Side-chain replacements in a minibinder for a YecA family protein

The target is a YecA family protein from Actinomycetota, or possibly one domain of it. The binding site runs along a helix bearing acidic, hydrophobic and histidine side chains, and extends onto nearby loops and strands.

Target sequence: MPEQTSTEQSDALVAALIELEHHVGAGGWDQPARLFALVLSDELIAAEPELAAHLGIRGSADGHPPGALTAIEQENFRNAGVEEGAEPLPEEADLPAVLGRIAWPESVHGCALALERTFLPAGHEGQLPDDPEQAARFVAEHPQREELRLVVGVLRDGTQHAVARLVSQPDELLGGAELAPGVAEVLAATLS

Starting binder, 64 residues: SSKALLDLLKRRFGDLIEEMEIYRDEDGRLEADIWWKSDEAFEKALAYFPNEDIREELRRMYKR

Here is the predicted structure of the unmutated complex.
């Protein structure tokens, strides 16, 4: 297959993540994790034309390529998938446990997660304790720690990508399919 | 300018771009000058991005 078909899906995801990071970034830093459904813009316009017009969503009729994606935030996703009468997840439940309850309708083409992380720059990682909680405290207290906003997206066809913005370099947005493979794996599981 | 955006522009719109020069300004910020093959080529790329901050970034990089 020519690279154009594979590149087109990947490029649609990359564009959606860049747009999403700018959207989330308008709210500044110190935000909780935010979950988004990714839907094909043409399908949203066809299914909900008045809503799409109200929200300014554009598709192929407006010059966008086929396969353009719209992100729709899933507010209160920590309660998503809770059946009527079932107990809510404990407040201390970690993000993978919460995401494990997500089930997406077939109309959802993919999903994305925006979150903030701290990490140590290259050259300092060998100092990390093996215990996850001790490692987290070590990073949090480290004078060389970095903070970033990460926006990770996956599509049902297995395409994945991530973009990242460092607090220390706020004018640059980094991108790469391998920036957050663990997060991408968790998100991909929600689509299966 | 965003490296992720510049990489996307090269991949997605490379056939519409005449020349792209990427440099760092005196403050160390990543910047680019982009010569599009036509005004219509630029408008096609601009239409791909609904976010106004991204559109402003594209306009700043546009060279005639």
């Amino acid at each position: 297959m020519p690279e154009q078909t594979s590149t087109e899906q990947s490029d649609a995801l990359v564009a959606a993540l860049i747009e999403l990071e700018h959207h989330v970034g308008a709210g500044g830093w110190d935000q909780p994790a935010r979950l988004f459904a990714l839907v094909l813009s043409d399908e949203l316009i066809a299914a909900e034309p008045e809503l799409a017009a109200h929200l300014g969503i554009r598709g192929s009729a407006d010059g966008h390529p086929p396969g353009a994606l719209t992100a729709i935030e899933q507010e209160n996703f920590r309660n998503a998938g809770v059946e009527e009468g079932a107990e809510p997840l404990p407040e201390e439940a970690d993000l993978p446990a919460v995401l494990g309850r997500i089930a997406w309708p077939e109309s959802v083409h993919g999903c994305a997660l925006a979150l903030e992380r701290t990490f140590l720059p290259a050259g300092h990682e060998g100092q990390l304790p093996d215990d996850p909680e001790q490692a987290a405290r070590f990073v949090a207290e480290h004078p060389q720690r970095e903070e970033l906003r990460l926006v990770v997206g996956v599509l049902r066809d297995g395409t994945q990508h991530a973009v990242a913005r460092l607090v220390s370099q706020p004018d640059e947005l980094l991108g790469g399919a391998e920036l957050a493979p663990g997060v991408a794996e968790v998100l991909a599981a929600t689509l299966s | 300018s965003s490296k992720a955006l510049l990489d996307l522009l090269k991949r997605r719109f490379g056939d519409l771009i005449e020349e792209m020069e990427i440099y760092r300004d005196e403050d160390g910020r990543l910047e680019a000058d982009i010569w599009w093959k036509s005004d219509e080529a630029f408008e096609k790329a601009l239409a791909y991005f609904p976010n106004e901050d991204i559109r402003e970034e594209l306009r700043r990089m546009y060279k005639r």

All structures and binding effects described here, however plausible, are computed and have not been measured. Each variant is compared with the working design, the best binder so far, and its replacements are kept only if it improves on that design.

In the binder's first helix, L8 rests against target D11, V14, A15 and I18, while Y48 in its second helix touches target A15 and P65. In which direction do L8→E and Y48→W push predicted binding? Sharply downward, and the binder can no longer be placed reliably. Glutamate probably suits neither the hydrophobic patch nor acidic D11, though the bulky tryptophan may share the blame.

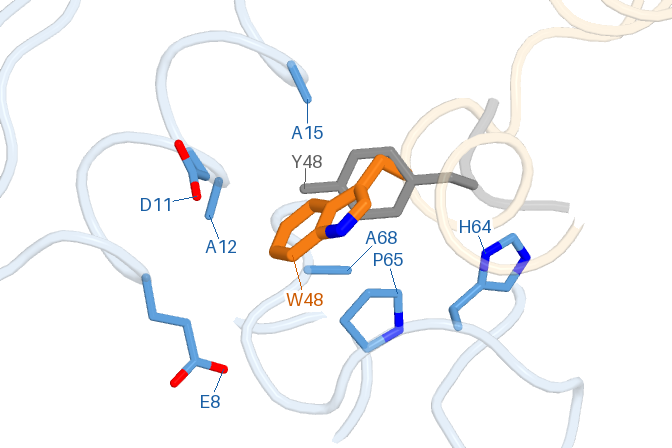
Binder Y48→W near target A15, H64 and P65, with the old side chain gray, the new one orange and target residues blue. In every panel, a dashed line is a polar contact in that particular model; the description keeps to bonds found in a majority of the models.

Binder I54, in the third helix, lies against target I18, E19 and H22. What verdict would you give I54→T? Unfavourable; predicted binding goes down, and the arrangement of the complex becomes uncertain. Threonine is smaller and more polar, so it likely covers I18 less well.

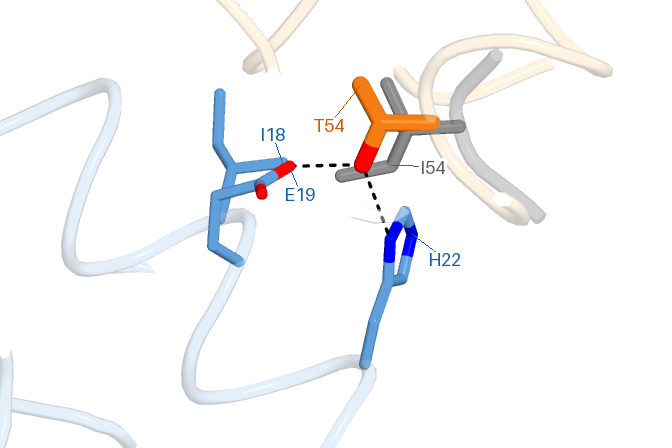
Binder I54→T beside target I18, E19 and H22.

Binder R11, in the first helix, forms a salt bridge with target D11, and the backbone of binder loop residue N51 hydrogen-bonds to target E19. Is the variant with R11→E and N51→D predicted to improve on the working design? No, it is a large step backward, with no dependable bound structure. Both replacements put negative charge beside a target carboxylate, so repulsion is plausible at either position.

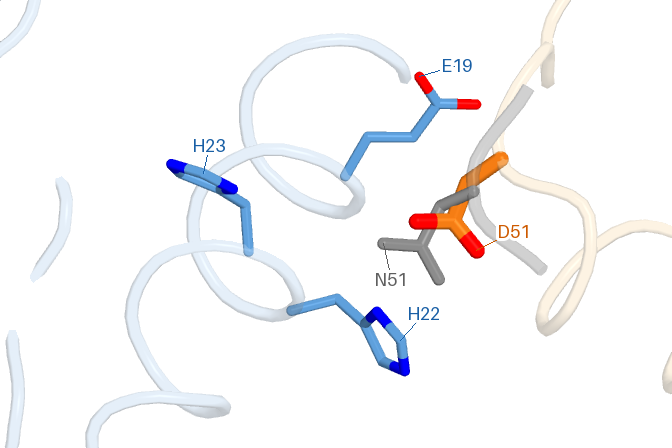
Binder N51→D beside target E19, H22 and H23.

On the binder's first strand, R24 makes a salt bridge with target E172, while binder N51 has its backbone bond to target E19. Is complex formation favoured or disfavoured by R24→N with N51→H? Disfavoured, in the prediction. H51 keeps the backbone bond and adds contact with target H22, but N24 finds no lasting partner. Losing the charge pair may outweigh the new contact, although the two effects cannot be separated.

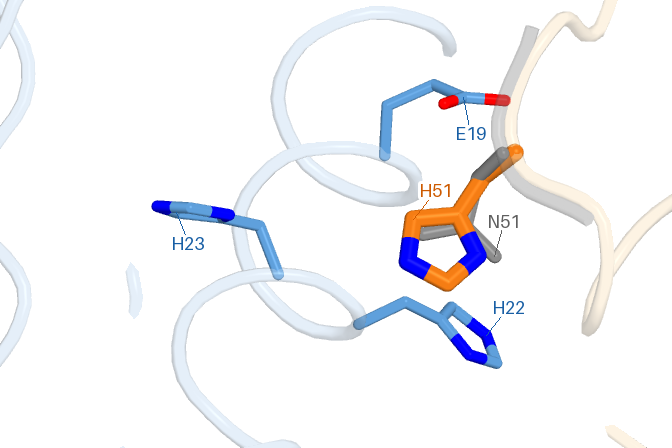
Binder N51→H beside target E19, H22 and H23.

Binder L5, in the first helix, only grazes target I18, whereas binder I54 sits against I18, E19 and H22. Do L5→W and I54→K weaken or strengthen the association? They are predicted to weaken it greatly, and no clear docking emerges. Lysine, like threonine before it, may be too polar for position 54, and tryptophan may crowd position 5.

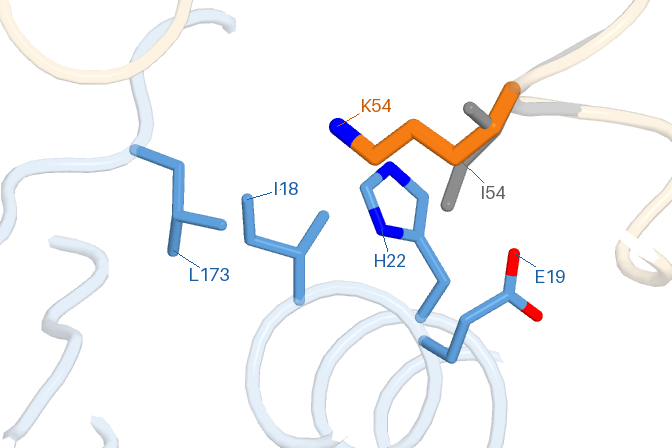
Binder I54→K, overlaid on the working design's pose, near target I18, E19, H22 and L173.

Binder Y48 leans on target A15 and P65. Which way does Y48→F, which removes only the hydroxyl, move predicted binding? Downward, leaving the binder's placement in doubt. A polar tip may be useful here, but the tyrosine shows no hydrogen bond to the target, so its contacts do not explain the loss.

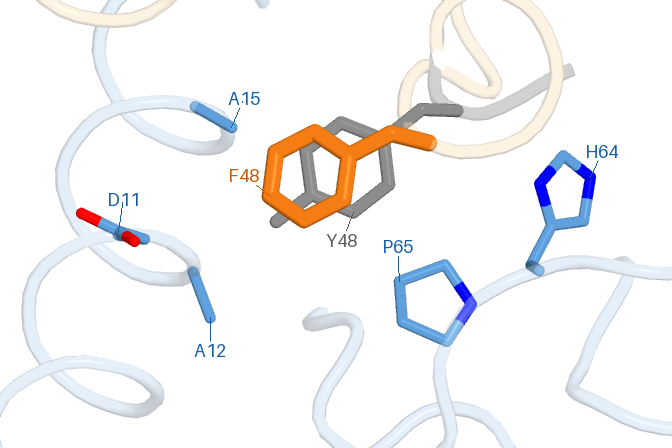
Binder Y48→F near target A15, H64 and P65.

Just beyond Y48 and its contacts with target A15 and P65, binder loop residue P50 touches target E19. How would you judge Y48→E together with P50→S? Favourably; predicted binding goes up, and both enter the working design. E48 touches only P65, while S50 hydrogen-bonds to target R58 and, through its backbone, to E19. Serine supplies a hydroxyl and a backbone NH, both absent in proline, which could explain the gain, though neither replacement is tested alone.

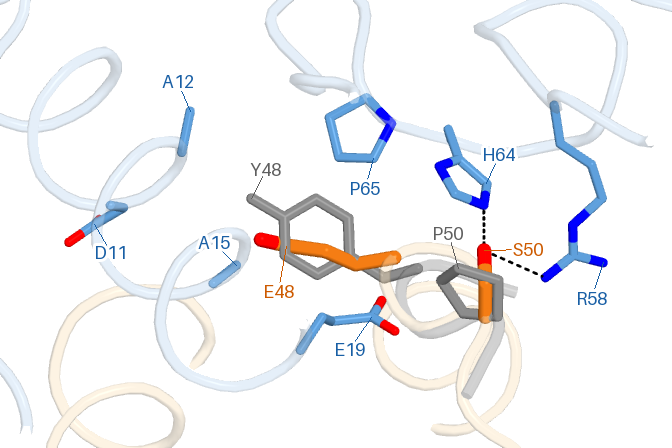
Binder Y48→E and P50→S near target A15, E19, R58 and P65.

Binder R12, in the first helix, touches target D11 and hydrogen-bonds to the backbone of target E8. Binder R29, on the second strand, lies against target D171 in a salt bridge. Should R12→H with R29→K be expected to beat the working design? No, it falls far behind, and its binding geometry is unresolved. Histidine is shorter and mostly neutral, and lysine lacks arginine's broad hydrogen-bonding head, so either may serve these acidic partners less well.

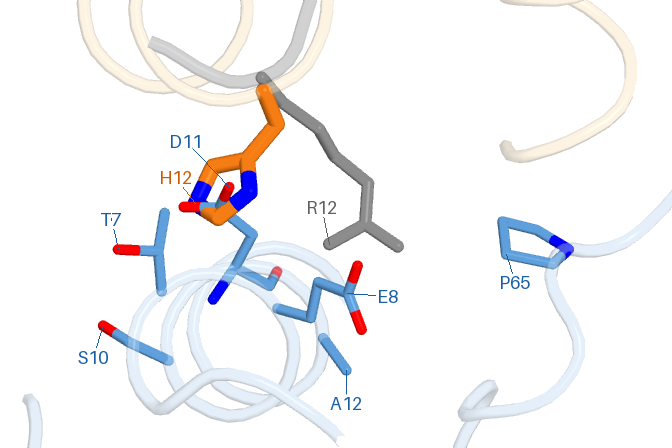
Binder R12→H, overlaid on the working design's pose, near target E8, D11, A12 and P65.

Early in the first helix, binder A4 touches target I18 and L173 and shares a backbone hydrogen bond with L173. Binder N51 still bonds to target E19. Do A4→I and N51→H favour or disfavour the modelled complex? They favour it, and both are carried forward. I4 reaches target V14, I18, L173 and G175. H51 keeps the E19 bond, rests on target H22 and H23, and hydrogen-bonds to the backbone of H22. The broader packing seems to offset losses elsewhere, including backbone bonds to L173 and binder R24's salt bridge. Since N51→H also appears in a losing variant, its own contribution remains unclear.

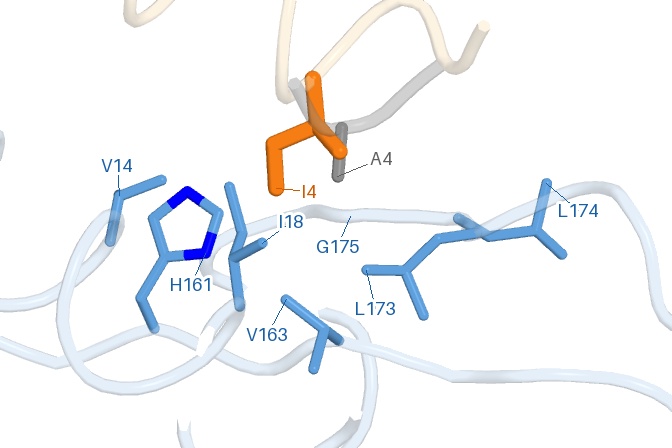
Binder A4→I among target V14, I18, L173 and G175.

Binder L8 now contacts target D11, V14 and A15. Does L8→F loosen or tighten the predicted association? It loosens it considerably. Phenylalanine touches the same residues, but binder S2 loses its hydrogen bond to target L173, binder L5 leaves target I18, and binder R55 approaches the like-charged target R58. Although R24 regains its salt bridge, the larger ring probably nudges the binder into a poorer fit.

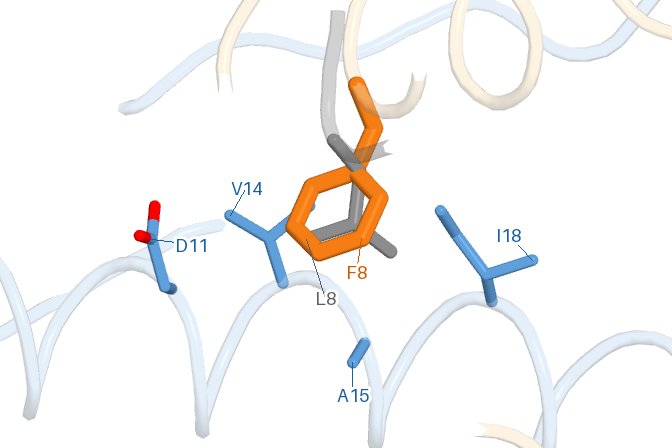
Binder L8→F facing target D11, V14, A15 and I18.

At that same leucine, over target D11, V14 and A15, where does L8→D send computed binding? Steeply downward, with no trustworthy placement of the binder. Aspartate likely sacrifices hydrophobic contact while repelling D11. Taken with the glutamate and phenylalanine variants, this suggests that position 8 needs both a nonpolar surface and a leucine-like shape.

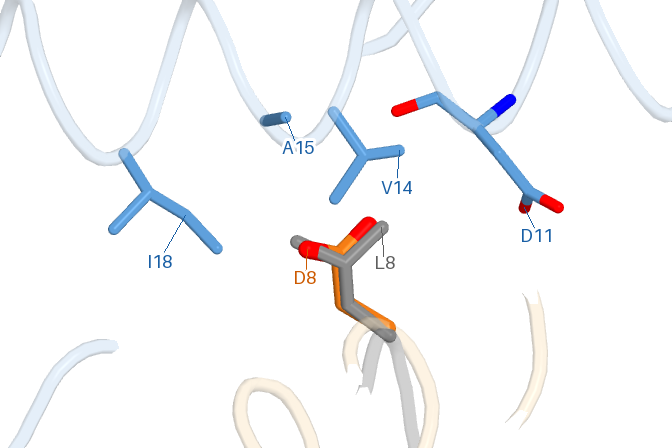
Binder L8→D, overlaid on the working design's pose, facing target D11, V14, A15 and I18.

Binder E48 touches target P65, and R55 in the binder's third helix has no consistent target contact. What is your verdict on E48→Y with R55→K? Favourable; predicted binding rises, and both are kept. The restored tyrosine spans target A15 and P65, binder R24 pairs with target E172 again, and binder H51 settles against target E19. K55 lies near target R58, a like-charge pairing with no obvious benefit. The tyrosine's packing is therefore the more plausible cause, though it is not isolated, and this hints that serine drove the earlier gain from Y48→E with P50→S.

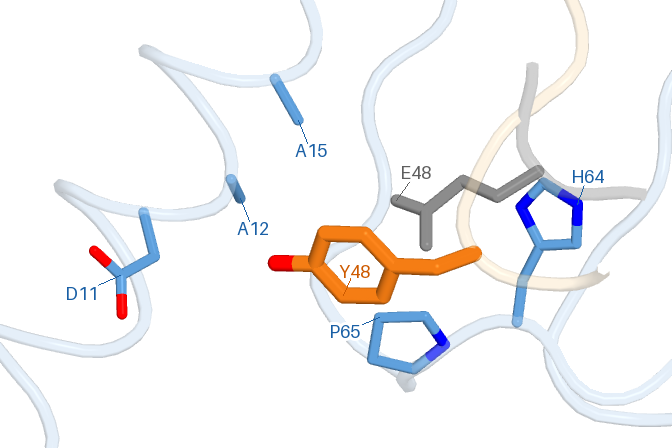
Binder E48→Y near target A15, H64 and P65.

In the loop after the binder's second helix, F49 touches target E19, while H51 bonds to E19 and lies against target E19, H22 and H23. Is F49→I with H51→Y a predicted improvement? No, it is a major setback, and the model cannot settle on a complex. A branched isoleucine might reshape the loop, or tyrosine might be too large beside the target histidines.

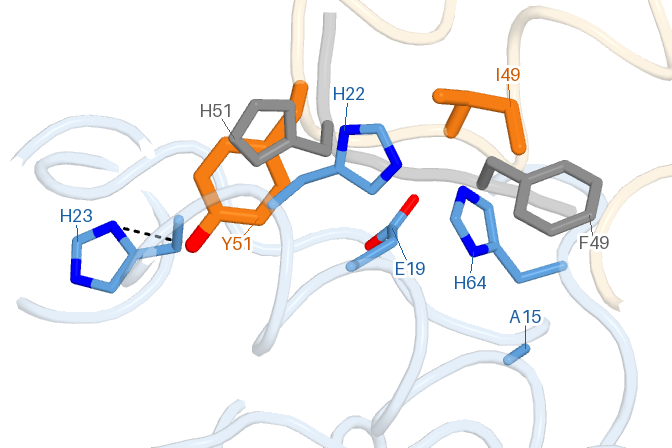
Binder F49→I and H51→Y near target A15, E19, H22 and H23.

Binder H51, with those contacts to target E19, H22 and H23, is next replaced alone. Is complex formation helped or hindered by H51→K? Hindered, according to the prediction. Lysine retains the backbone bond and touches E19 and H23, but loses H22, which binder D53 now engages. A flat ring appears to suit this spot better than a flexible positive chain, even with a glutamate nearby.

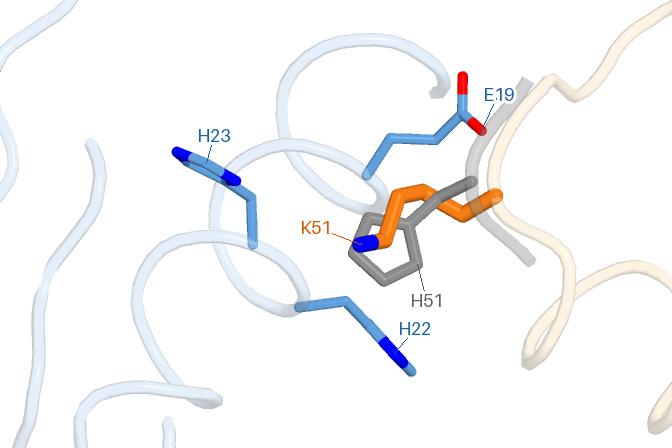
Binder H51→K beside target E19, H22 and H23.

Binder A47, in the second helix, touches target G63 and makes a backbone hydrogen bond to target H64. Does A47→Q weaken or strengthen the association? It is predicted to strengthen it, and joins the working design. Glutamine gives up the G63 contact but keeps the H64 bond and adds one to target R58, while binder D53 gains packing against target H22. The longer polar side chain probably helps by reaching a partner that alanine cannot.

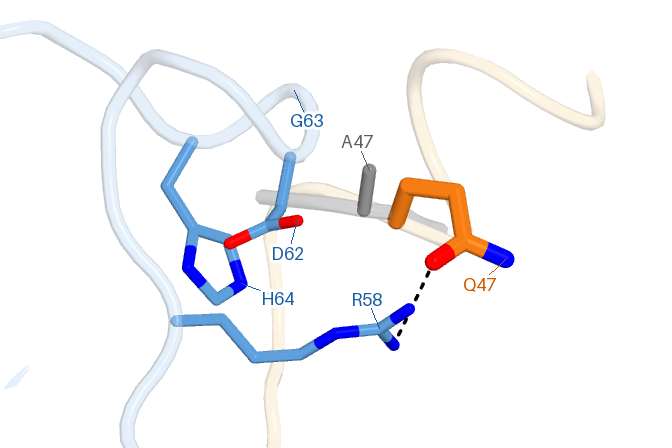
Binder A47→Q beside target R58, D62, G63 and H64.

At the binder's N terminus, S1 just brushes target D171, and binder D53 in the third helix touches and hydrogen-bonds to target H22. In which direction do S1→R and D53→H shift expected binding? Far downward. R1 only skims target D171 and E172, H53 keeps both interactions with H22, and binder R29 loses its packing against D171. These modest changes do not account for so large a drop.

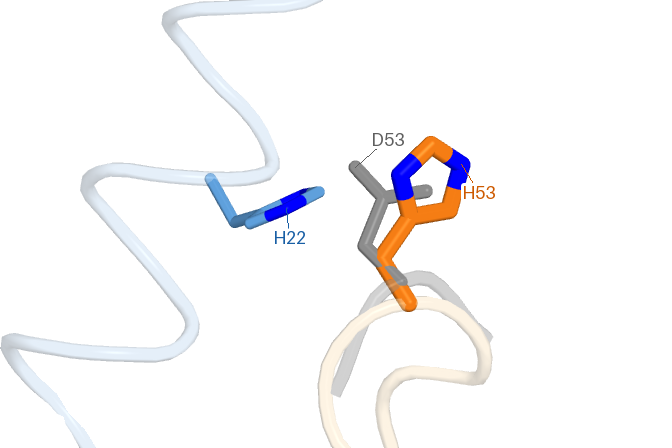
Binder D53→H beside target H22.

The best design overall is the working design reached with A47→Q, and its predicted binding is far better than that of the start. It carries A4→I, A47→Q, P50→S, N51→H and R55→K, with tyrosine restored at position 48, and its interface is modelled with confidence.

Final sequence: SSKILLDLLKRRFGDLIEEMEIYRDEDGRLEADIWWKSDEAFEKALQYFSHEDIKEELRRMYKR

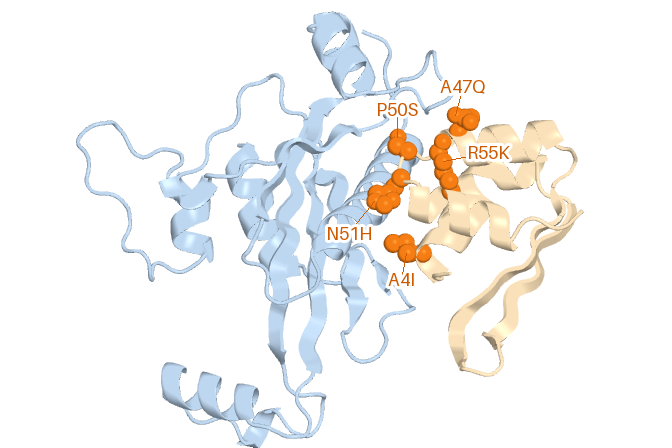
The final complex, with the target pale blue, the binder pale orange and side chains that differ from the start as orange spheres.

For this target, the predictions favour aliphatic binder side chains at positions 4, 5, 8 and 54, covering target V14, A15, I18 and L173. The clearest evidence is for leucine at 8 and isoleucine at 54, while isoleucine at 4 is supported as part of a pair. Around this patch, binder R11, R12, R24 and R29 meet the acidic target residues D11, E172 and D171, although none of these arginines is tested alone.

Across the rest of the site, the predictions favour a binder with glutamine at 47 reaching target R58, tyrosine at 48 on target P65, phenylalanine at 49 and serine at 50 against target E19, and histidine at 51 against target H22 and H23. They argue against acidic or bulky aromatic side chains at 8, polar ones at 54, phenylalanine at 48 and lysine at 51, and, less certainly, against replacing the interface arginines or adding negative charge beside the target's carboxylates.